The starting design was a 74-residue minibinder of three helices, set against a TfoX N-terminal domain-containing protein from Actinomyces.

Target sequence: MATTARTAERLARLLGPGARTRPMMGEYVLYWRDRVVGGLYDERLLLKDVAAVREAAPDAPLEEPYPGARPLRRLPLPDDEHSAGALVELLEAAWDQVPPPQRRCGKRDRGPRWSR

Starting binder sequence: SYKEEFNRAKRRLFSMLRHSPGLGRIREEFSRDLRAFKEENYVFDESESDEEAERRTYAKFMAFFERYLARALQ

Co-folded model of the target and the binder:
Amino acid sequence: MATTARTAERLARLLGPGARTRPMMGEYVLYWRDRVVGGLYDERLLLKDVAAVREAAPDAPLEEPYPGARPLRRLPLPDDEHSAGALVELLEAAWDQVPPPQRRCGKRDRGPRWSR
Amino acid sequence: SYKEEFNRAKRRLFSMLRHSPGLGRIREEFSRDLRAFKEENYVFDESESDEEAERRTYAKFMAFFERYLARALQ
Repeated sequence: MATTARTAERLARLLGPGARTRPMMGEYVLYWRDRVVGGLYDERLLLKDVAAVREAAPDAPLEEPYPGARPLRRLPLPDDEHSAGALVELLEAAWDQVPPPQRRCGKRDRGPRWSR
Repeated sequence: SYKEEFNRAKRRLFSMLRHSPGLGRIREEFSRDLRAFKEENYVFDESESDEEAERRTYAKFMAFFERYLARALQ
């Protein structure tokens, strides 16, 4: 169960400069304009099940990225400019329905640092 | 090569958690703990290449999966 770097690179290339993938545990997290919108898991494109995604793809199956995880919506991987453009429009609609990168804490907790 | 070792451990653990009815509690704990682990360890979204980020985090994720694999084999 894994996603190749080739699949992730192709997806990011088709979606354009707003998209970024980052490796995680042999799979990839998908960012759109710096927000996590889903990922690639076992070669599947899975998106967070926000209202825009449910409305655009009501028949897309819900699938777990990992055993026991919150299910996500599986959409076809785009394979040309037309399908990529449709996905970009969906990601734009979903963008303000996913949380921004979280760094907010009411108290200042220093915790261990992972990088320098 | 480290990716191959990691993916082999992951496939074994995921197969056990997905197909073994006696592991429901471990499956729920795994999913909860993995989410927390990702939040604590996946904040590397600048200055690193994808390969650098993956290599730096590999050992932590491998140890996490091996711990759960050991529990599932119990």

All structures and binding outcomes here are computer predictions, not measurements. Binder residues F6, L34, F61 and F65 gathered around target M25. From helix 1, binder F14 lay against target M1, Y66 and P67, while K10 formed a salt bridge with target E27. From helix 2, binder R27 paired with target E64, and Y42 rested on target M24. A loop then led into helix 3, which met target P23. Each variant was compared with the reference, the best design up to that point, beginning with this one.

The first variant combined E40G, Y42K and E46I. Binder E40 had grazed target W114, Y42 had touched target M24 and hydrogen-bonded to the P23 backbone, and E46 had no steady contact. The interface was predicted to be less stable. No reliable placement emerged, so new contacts could not be assigned. Losing the aromatic ring may have mattered, as may putting a flexible glycine in a helix.

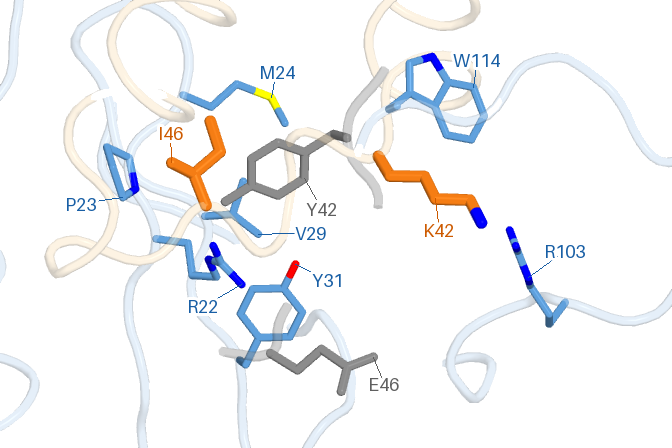
Y42K and E46I near target R22, P23, M24 and W114, with old side chains gray, new ones orange and target residues blue. Each close-up shows one of several predicted models, with close polar atoms joined by dashes; the text counts only contacts that most of the models share.

Next came L17F, L34Q and V43T. Binder L17 had leaned on target P67, L34 had sat against target M25 and Y66, and V43 had brushed target W114. The modelled grip was greatly loosened, and the binder's position became uncertain. A polar glutamine plausibly suited the greasy M25 surface poorly, although the three mutations could not be separated.

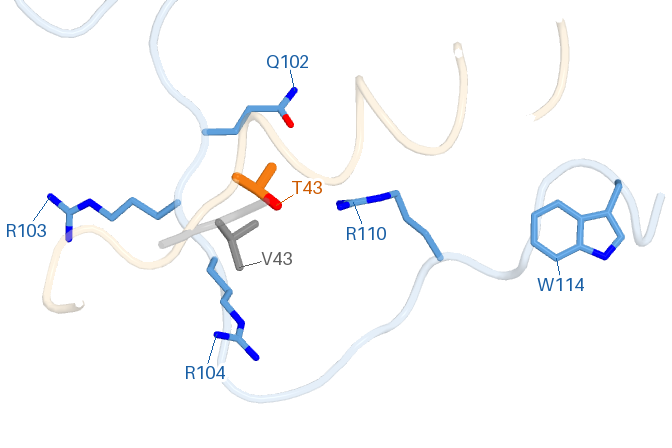
V43T with target Q102, R103, R104, R110 and W114.

R11M and F44Q altered a helix 1 arginine lying against target M1 and a loop phenylalanine lying against target W114. Computed affinity declined relative to the reference. With no dependable pose to inspect, the loss of either contact remained a possible cause.

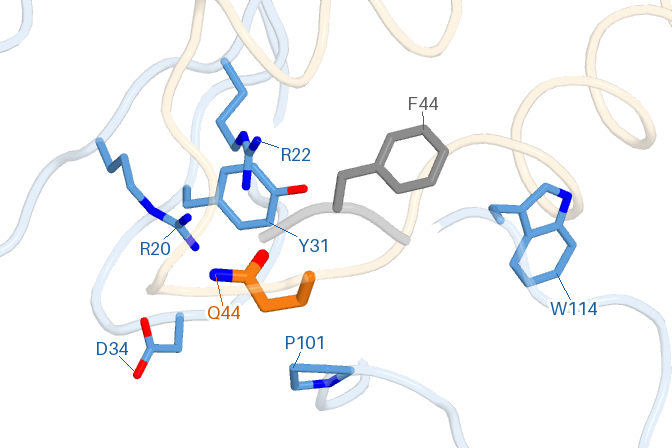
F44Q with target R20, R22, Y31, D34, P101 and W114.

Another variant paired F44L with A53T, replacing that same phenylalanine and an alanine in faint contact with target R22. The model indicated improved binding, and this became the reference. Binder L44 only skimmed target R104, but T53 settled against target P23 and F61 reached target M24, while the bridge from binder R27 to target E64 lapsed. Threonine's extra bulk may have filled space beside the proline, and the ring at position 44 appeared dispensable.

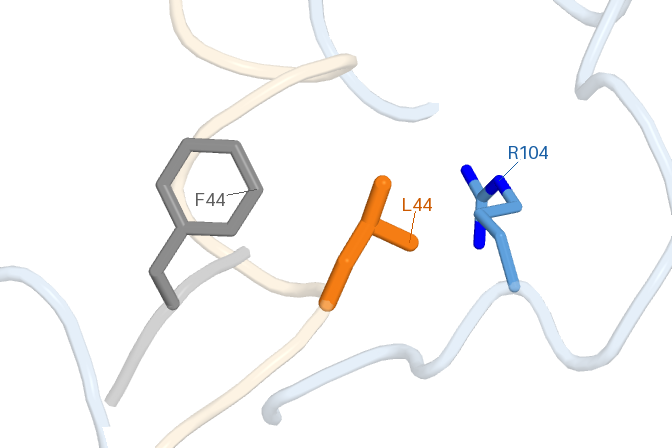
F44L beside target R104.

A36V, L44V and E46D followed. Binder A36 had no regular partner, L44 had its light touch on target R104, and E46 sat near the like charge of target D34. This binder was predicted to bind more strongly, and all three mutations were kept. Binder V36 met target W114, and V44 nestled against target Y31, D34 and P101. Binder D46, though still near target D34, formed a salt bridge with target R20, and V43 gained a backbone hydrogen bond with target R22. Together, the shorter loop side chains probably let the loop fit the target's strands more closely.

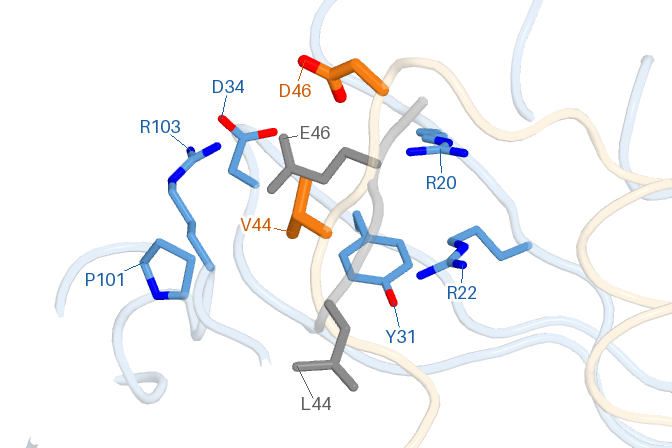
L44V and E46D among target R20, R22, Y31, D34 and P101.

R27Q and E40P both fell in helix 2, where R27 had lain along target P67 and G68 and E40 had come to form a salt bridge with target R113. The predicted interface was far less stable, and no trustworthy arrangement was found. Proline lacks the backbone NH that helical hydrogen bonding requires, so distortion was a plausible cause, alongside the loss of two charges.

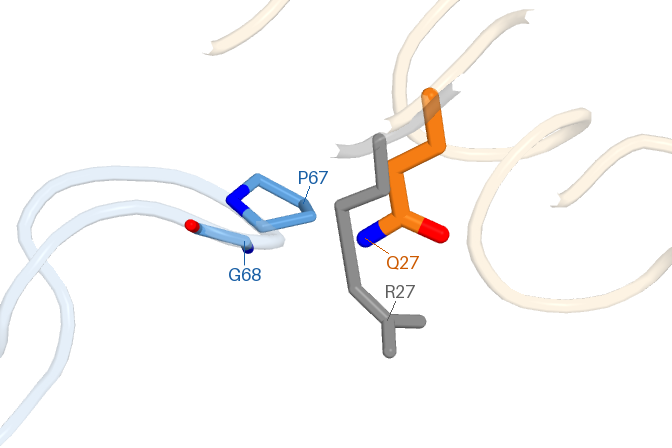
R27Q beside target P67 and G68.

R56E, made alone, reversed a binder charge that sat close to the positive target R22. The computed grip was much loosened. E56 found no lasting partner, binder Y42 lost its packing with target P23 and its backbone bond with target Y31, and binder V44 left Y31 as well. Relieving an apparent repulsion had thus been costly. Perhaps the arginine helped to position the binder's acidic loop, though the target contacts did not establish this.

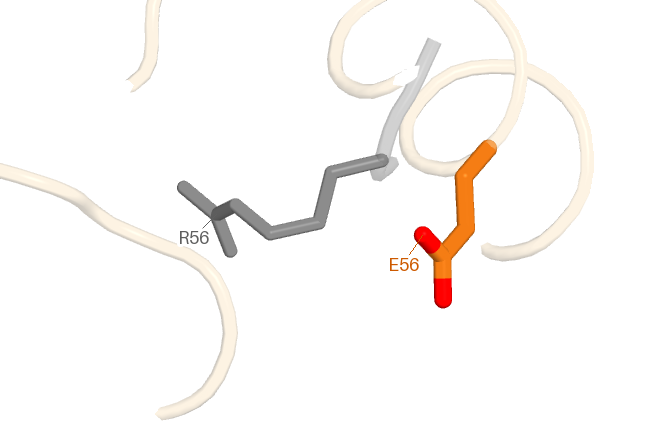
R56E, with no target residue close enough to be drawn.

R18M, D45E and F61H were then tried together. Binder R18 had touched target P67, D45 had grazed target R20 and R22, and F61 had covered target M24 and M25. In silico, affinity fell far below that of the reference, and the complex could not be modelled with confidence. Histidine is smaller and more polar than phenylalanine and may have been a poor neighbor for the methionines, but the other mutations could have contributed.

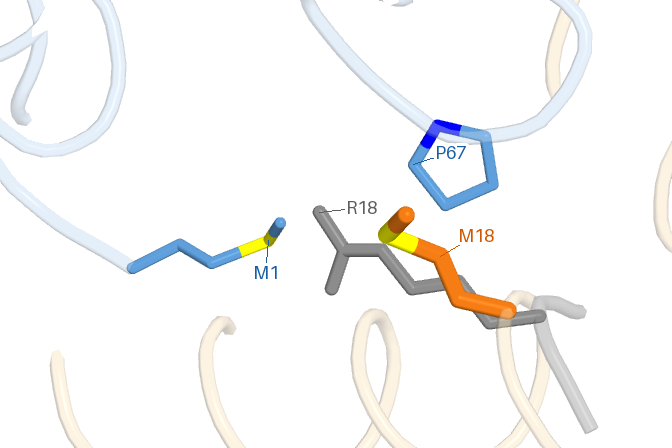
R18M beside target M1 and P67.

Y58N replaced a helix 3 tyrosine that had no consistent contact with the target. The prediction was for improved binding, and the variant became the reference. N58 also stayed clear of the target. Elsewhere, binder D46 gained a salt bridge with target R22, and Y42 lost its backbone bond with target Y31. The benefit was presumably indirect, perhaps a shift in how helix 3 and the loop sat.

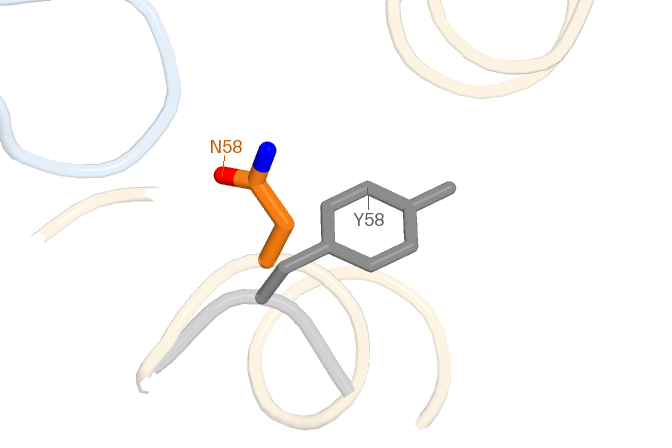
Y58N, with no target residue near enough to appear.

S31A removed a binder hydroxyl from a residue that had touched target Y66 and G68 and hydrogen-bonded to the G68 backbone. This binder was expected to bind about as strongly as the reference, which was retained. A31 still touched target G68. Binder Y42 regained its bond with target Y31, while D46 lost its bridge to target R22. The serine's hydrogen bond seemed to be worth little overall.

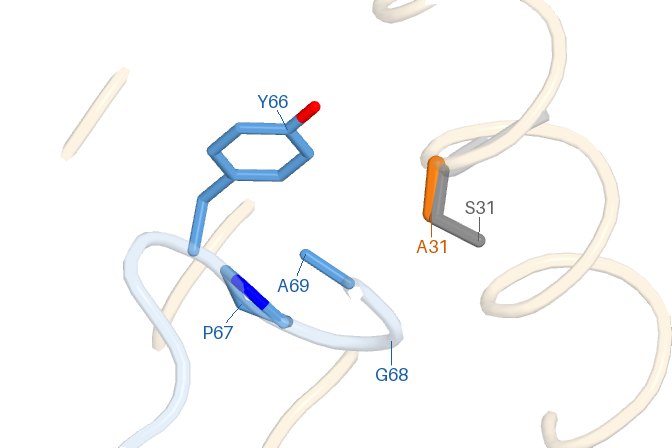
S31A beside target Y66, P67, G68 and A69.

K10M and F14Y changed helix 1. K10 had paired with target E27 and hydrogen-bonded to the backbones of target M1 and M25, while F14 had fitted among target M1, M25, Y66 and P67. The modelled interface was much less stable and had no well-defined geometry. Methionine could supply none of lysine's polar bonds, and tyrosine may have forced a hydroxyl into a largely nonpolar pocket.

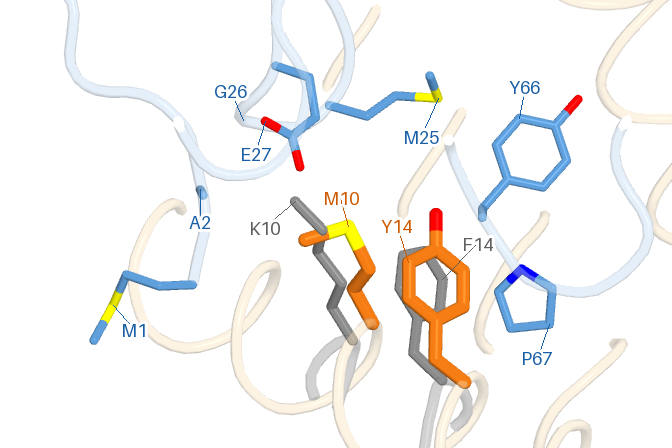
K10M and F14Y with target M1, M25, E27, Y66 and P67.

D50E and E54Y enlarged two helix 3 residues that had both rested against target P23. The predicted grip was severely loosened. E50 kept that contact, but Y54 made no stable one. The binder's loop also lost the V43 backbone bond with target R22, along with the D46 backbone bond to target R20 and salt bridge to R22. Added bulk near P23 may have pushed the loop out of register.

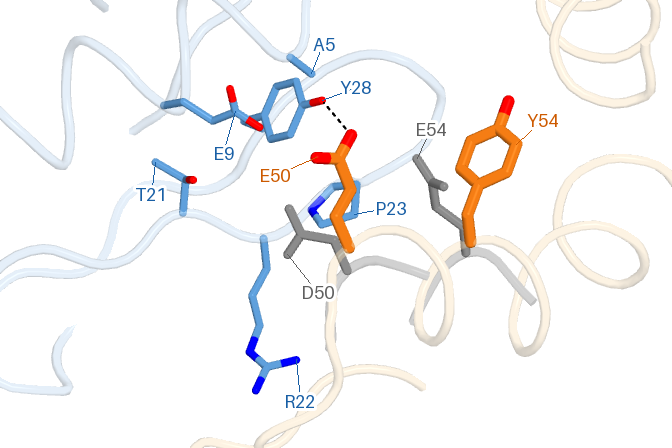
D50E and E54Y with target T21, R22, P23 and Y28.

F14Y returned in combination with Y42G. Besides the F14 pocket, this involved a tyrosine spread across target R22, P23 and M24 and hydrogen-bonded to the P23 backbone. Computed affinity dropped sharply, and the binder could not be placed reliably. Glycine removed the whole side chain at position 42, a likely cost. F14Y had now appeared in two poorly rated variants, but never alone.

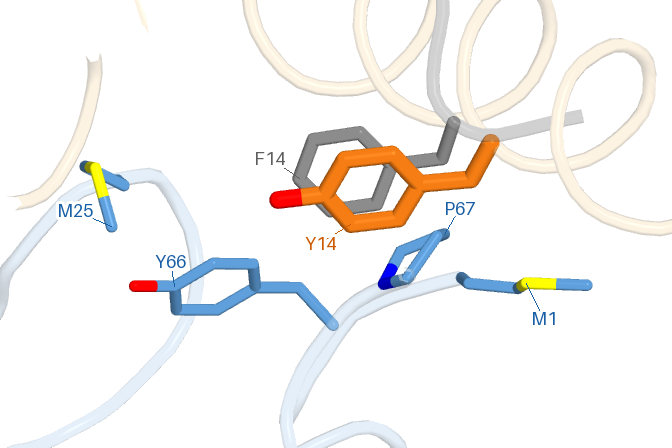
F14Y among target M1, M25, Y66 and P67.

S31A was revisited together with R35Q, which exchanged the serine bonded to target G68 and an arginine just reaching target Y66. The model predicted improved binding, and both mutations entered the reference. A31 touched target G68, and Q35 still only grazed target Y66. Binder R27 recovered its bridge to target E64, and Y42 gained contact with target V29 and a backbone bond with target Y31, while V44 left target D34 and P101. Since S31A alone had been neutral, the gain pointed to R35Q, at least alongside alanine. Removing a positive charge may have helped, as R35 had lain near target R70 in the starting design.

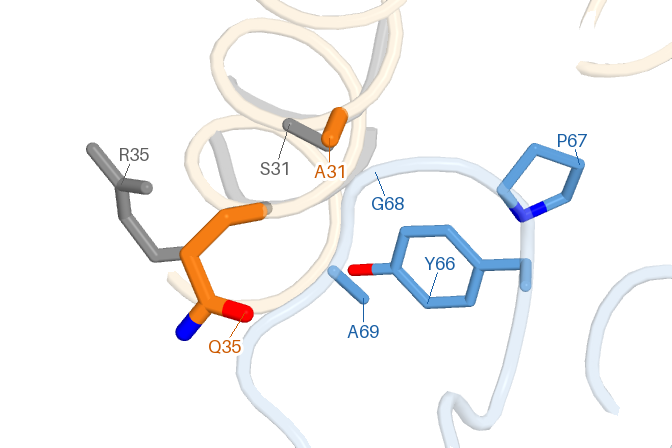
S31A and R35Q beside target Y66, P67, G68 and A69.

R27K, L34A and V44L came next. Binder R27 had bridged to target E64 and touched P67 and G68, L34 had contacted target M25 and Y66, and V44 had formed a backbone bond with target R22. This binder was predicted to bind far more weakly. K27 kept the packing but not the salt bridge, and A34 no longer reached target M25. L44 spread over target R20, R22, Y31 and D34, and binder T53 gained a hydrogen bond with R22, to no net benefit. Leucine had been tolerated at position 44 earlier, so the two shortened side chains were the likelier causes.

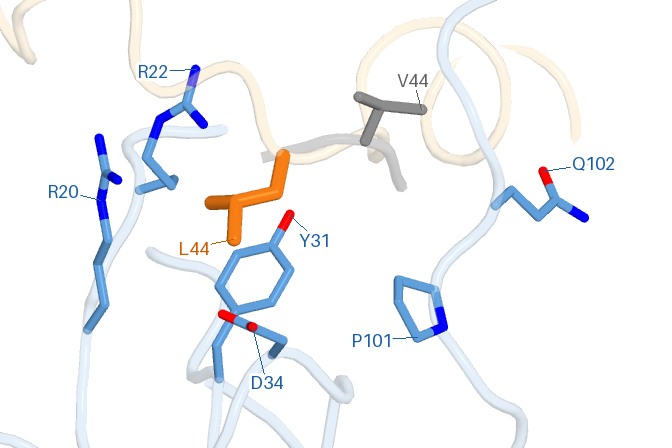
V44L among target R20, R22, Y31, D34 and P101.

Y42E, on its own, replaced the tyrosine that touched target R22, P23, M24 and V29 and hydrogen-bonded with target P23 and Y31. The interface was predicted to be less stable. E42 retained target V29 and the Y31 backbone bond and reached target V36, but gave up R22, P23 and M24. Binder Q35 gained a hydrogen bond to target Y66, while E48 lost its backbone bond with target R20. Glutamate probably could not replace the ring's broad surface, consistent with the earlier lysine and glycine variants.

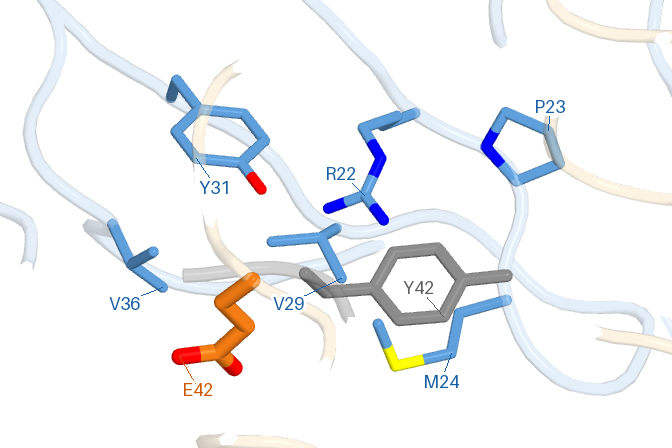
Y42E with target R22, P23, M24, V29, Y31 and V36.

The best design overall therefore carried S31A, R35Q, A36V, F44V, E46D, A53T and Y58N. Its predicted binding was far better than that of the start, and its interface was modelled with confidence.

Final binder sequence: SYKEEFNRAKRRLFSMLRHSPGLGRIREEFARDLQVFKEENYVVDDSESDEETERRTNAKFMAFFERYLARALQ

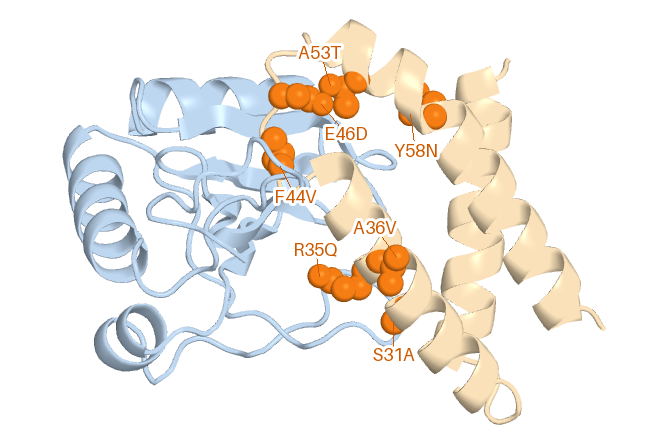
The final complex, with the target pale blue, the binder pale orange and side chains that differ from the start shown as orange spheres.

The predictions favored a nonpolar cradle for target M24, M25, Y66 and P67, built from binder F6, F14, L17, L34, F61 and F65. At its rim, they favored K10 opposite target E27 and R27 opposite target E64, although these and the cradle residues were altered only in combination, if at all. Tyrosine was preferred at binder position 42, across target R22 to M24. The following loop fared best with a compact valine at 44 and with acidic D45, D46 and E48 facing target R20 and R22, while modest side chains at 50, 53 and 54 suited target P23. A small residue sufficed at 31, glutamine was favored at 35, and asparagine at 58.

The predictions argued against variants that shrank the cradle residues or made them more polar, removed the ring at 42, put proline in helix 2 or added bulk at 50 and 54. They also disfavored reversing the charge of binder R56, despite its nearness to a target arginine.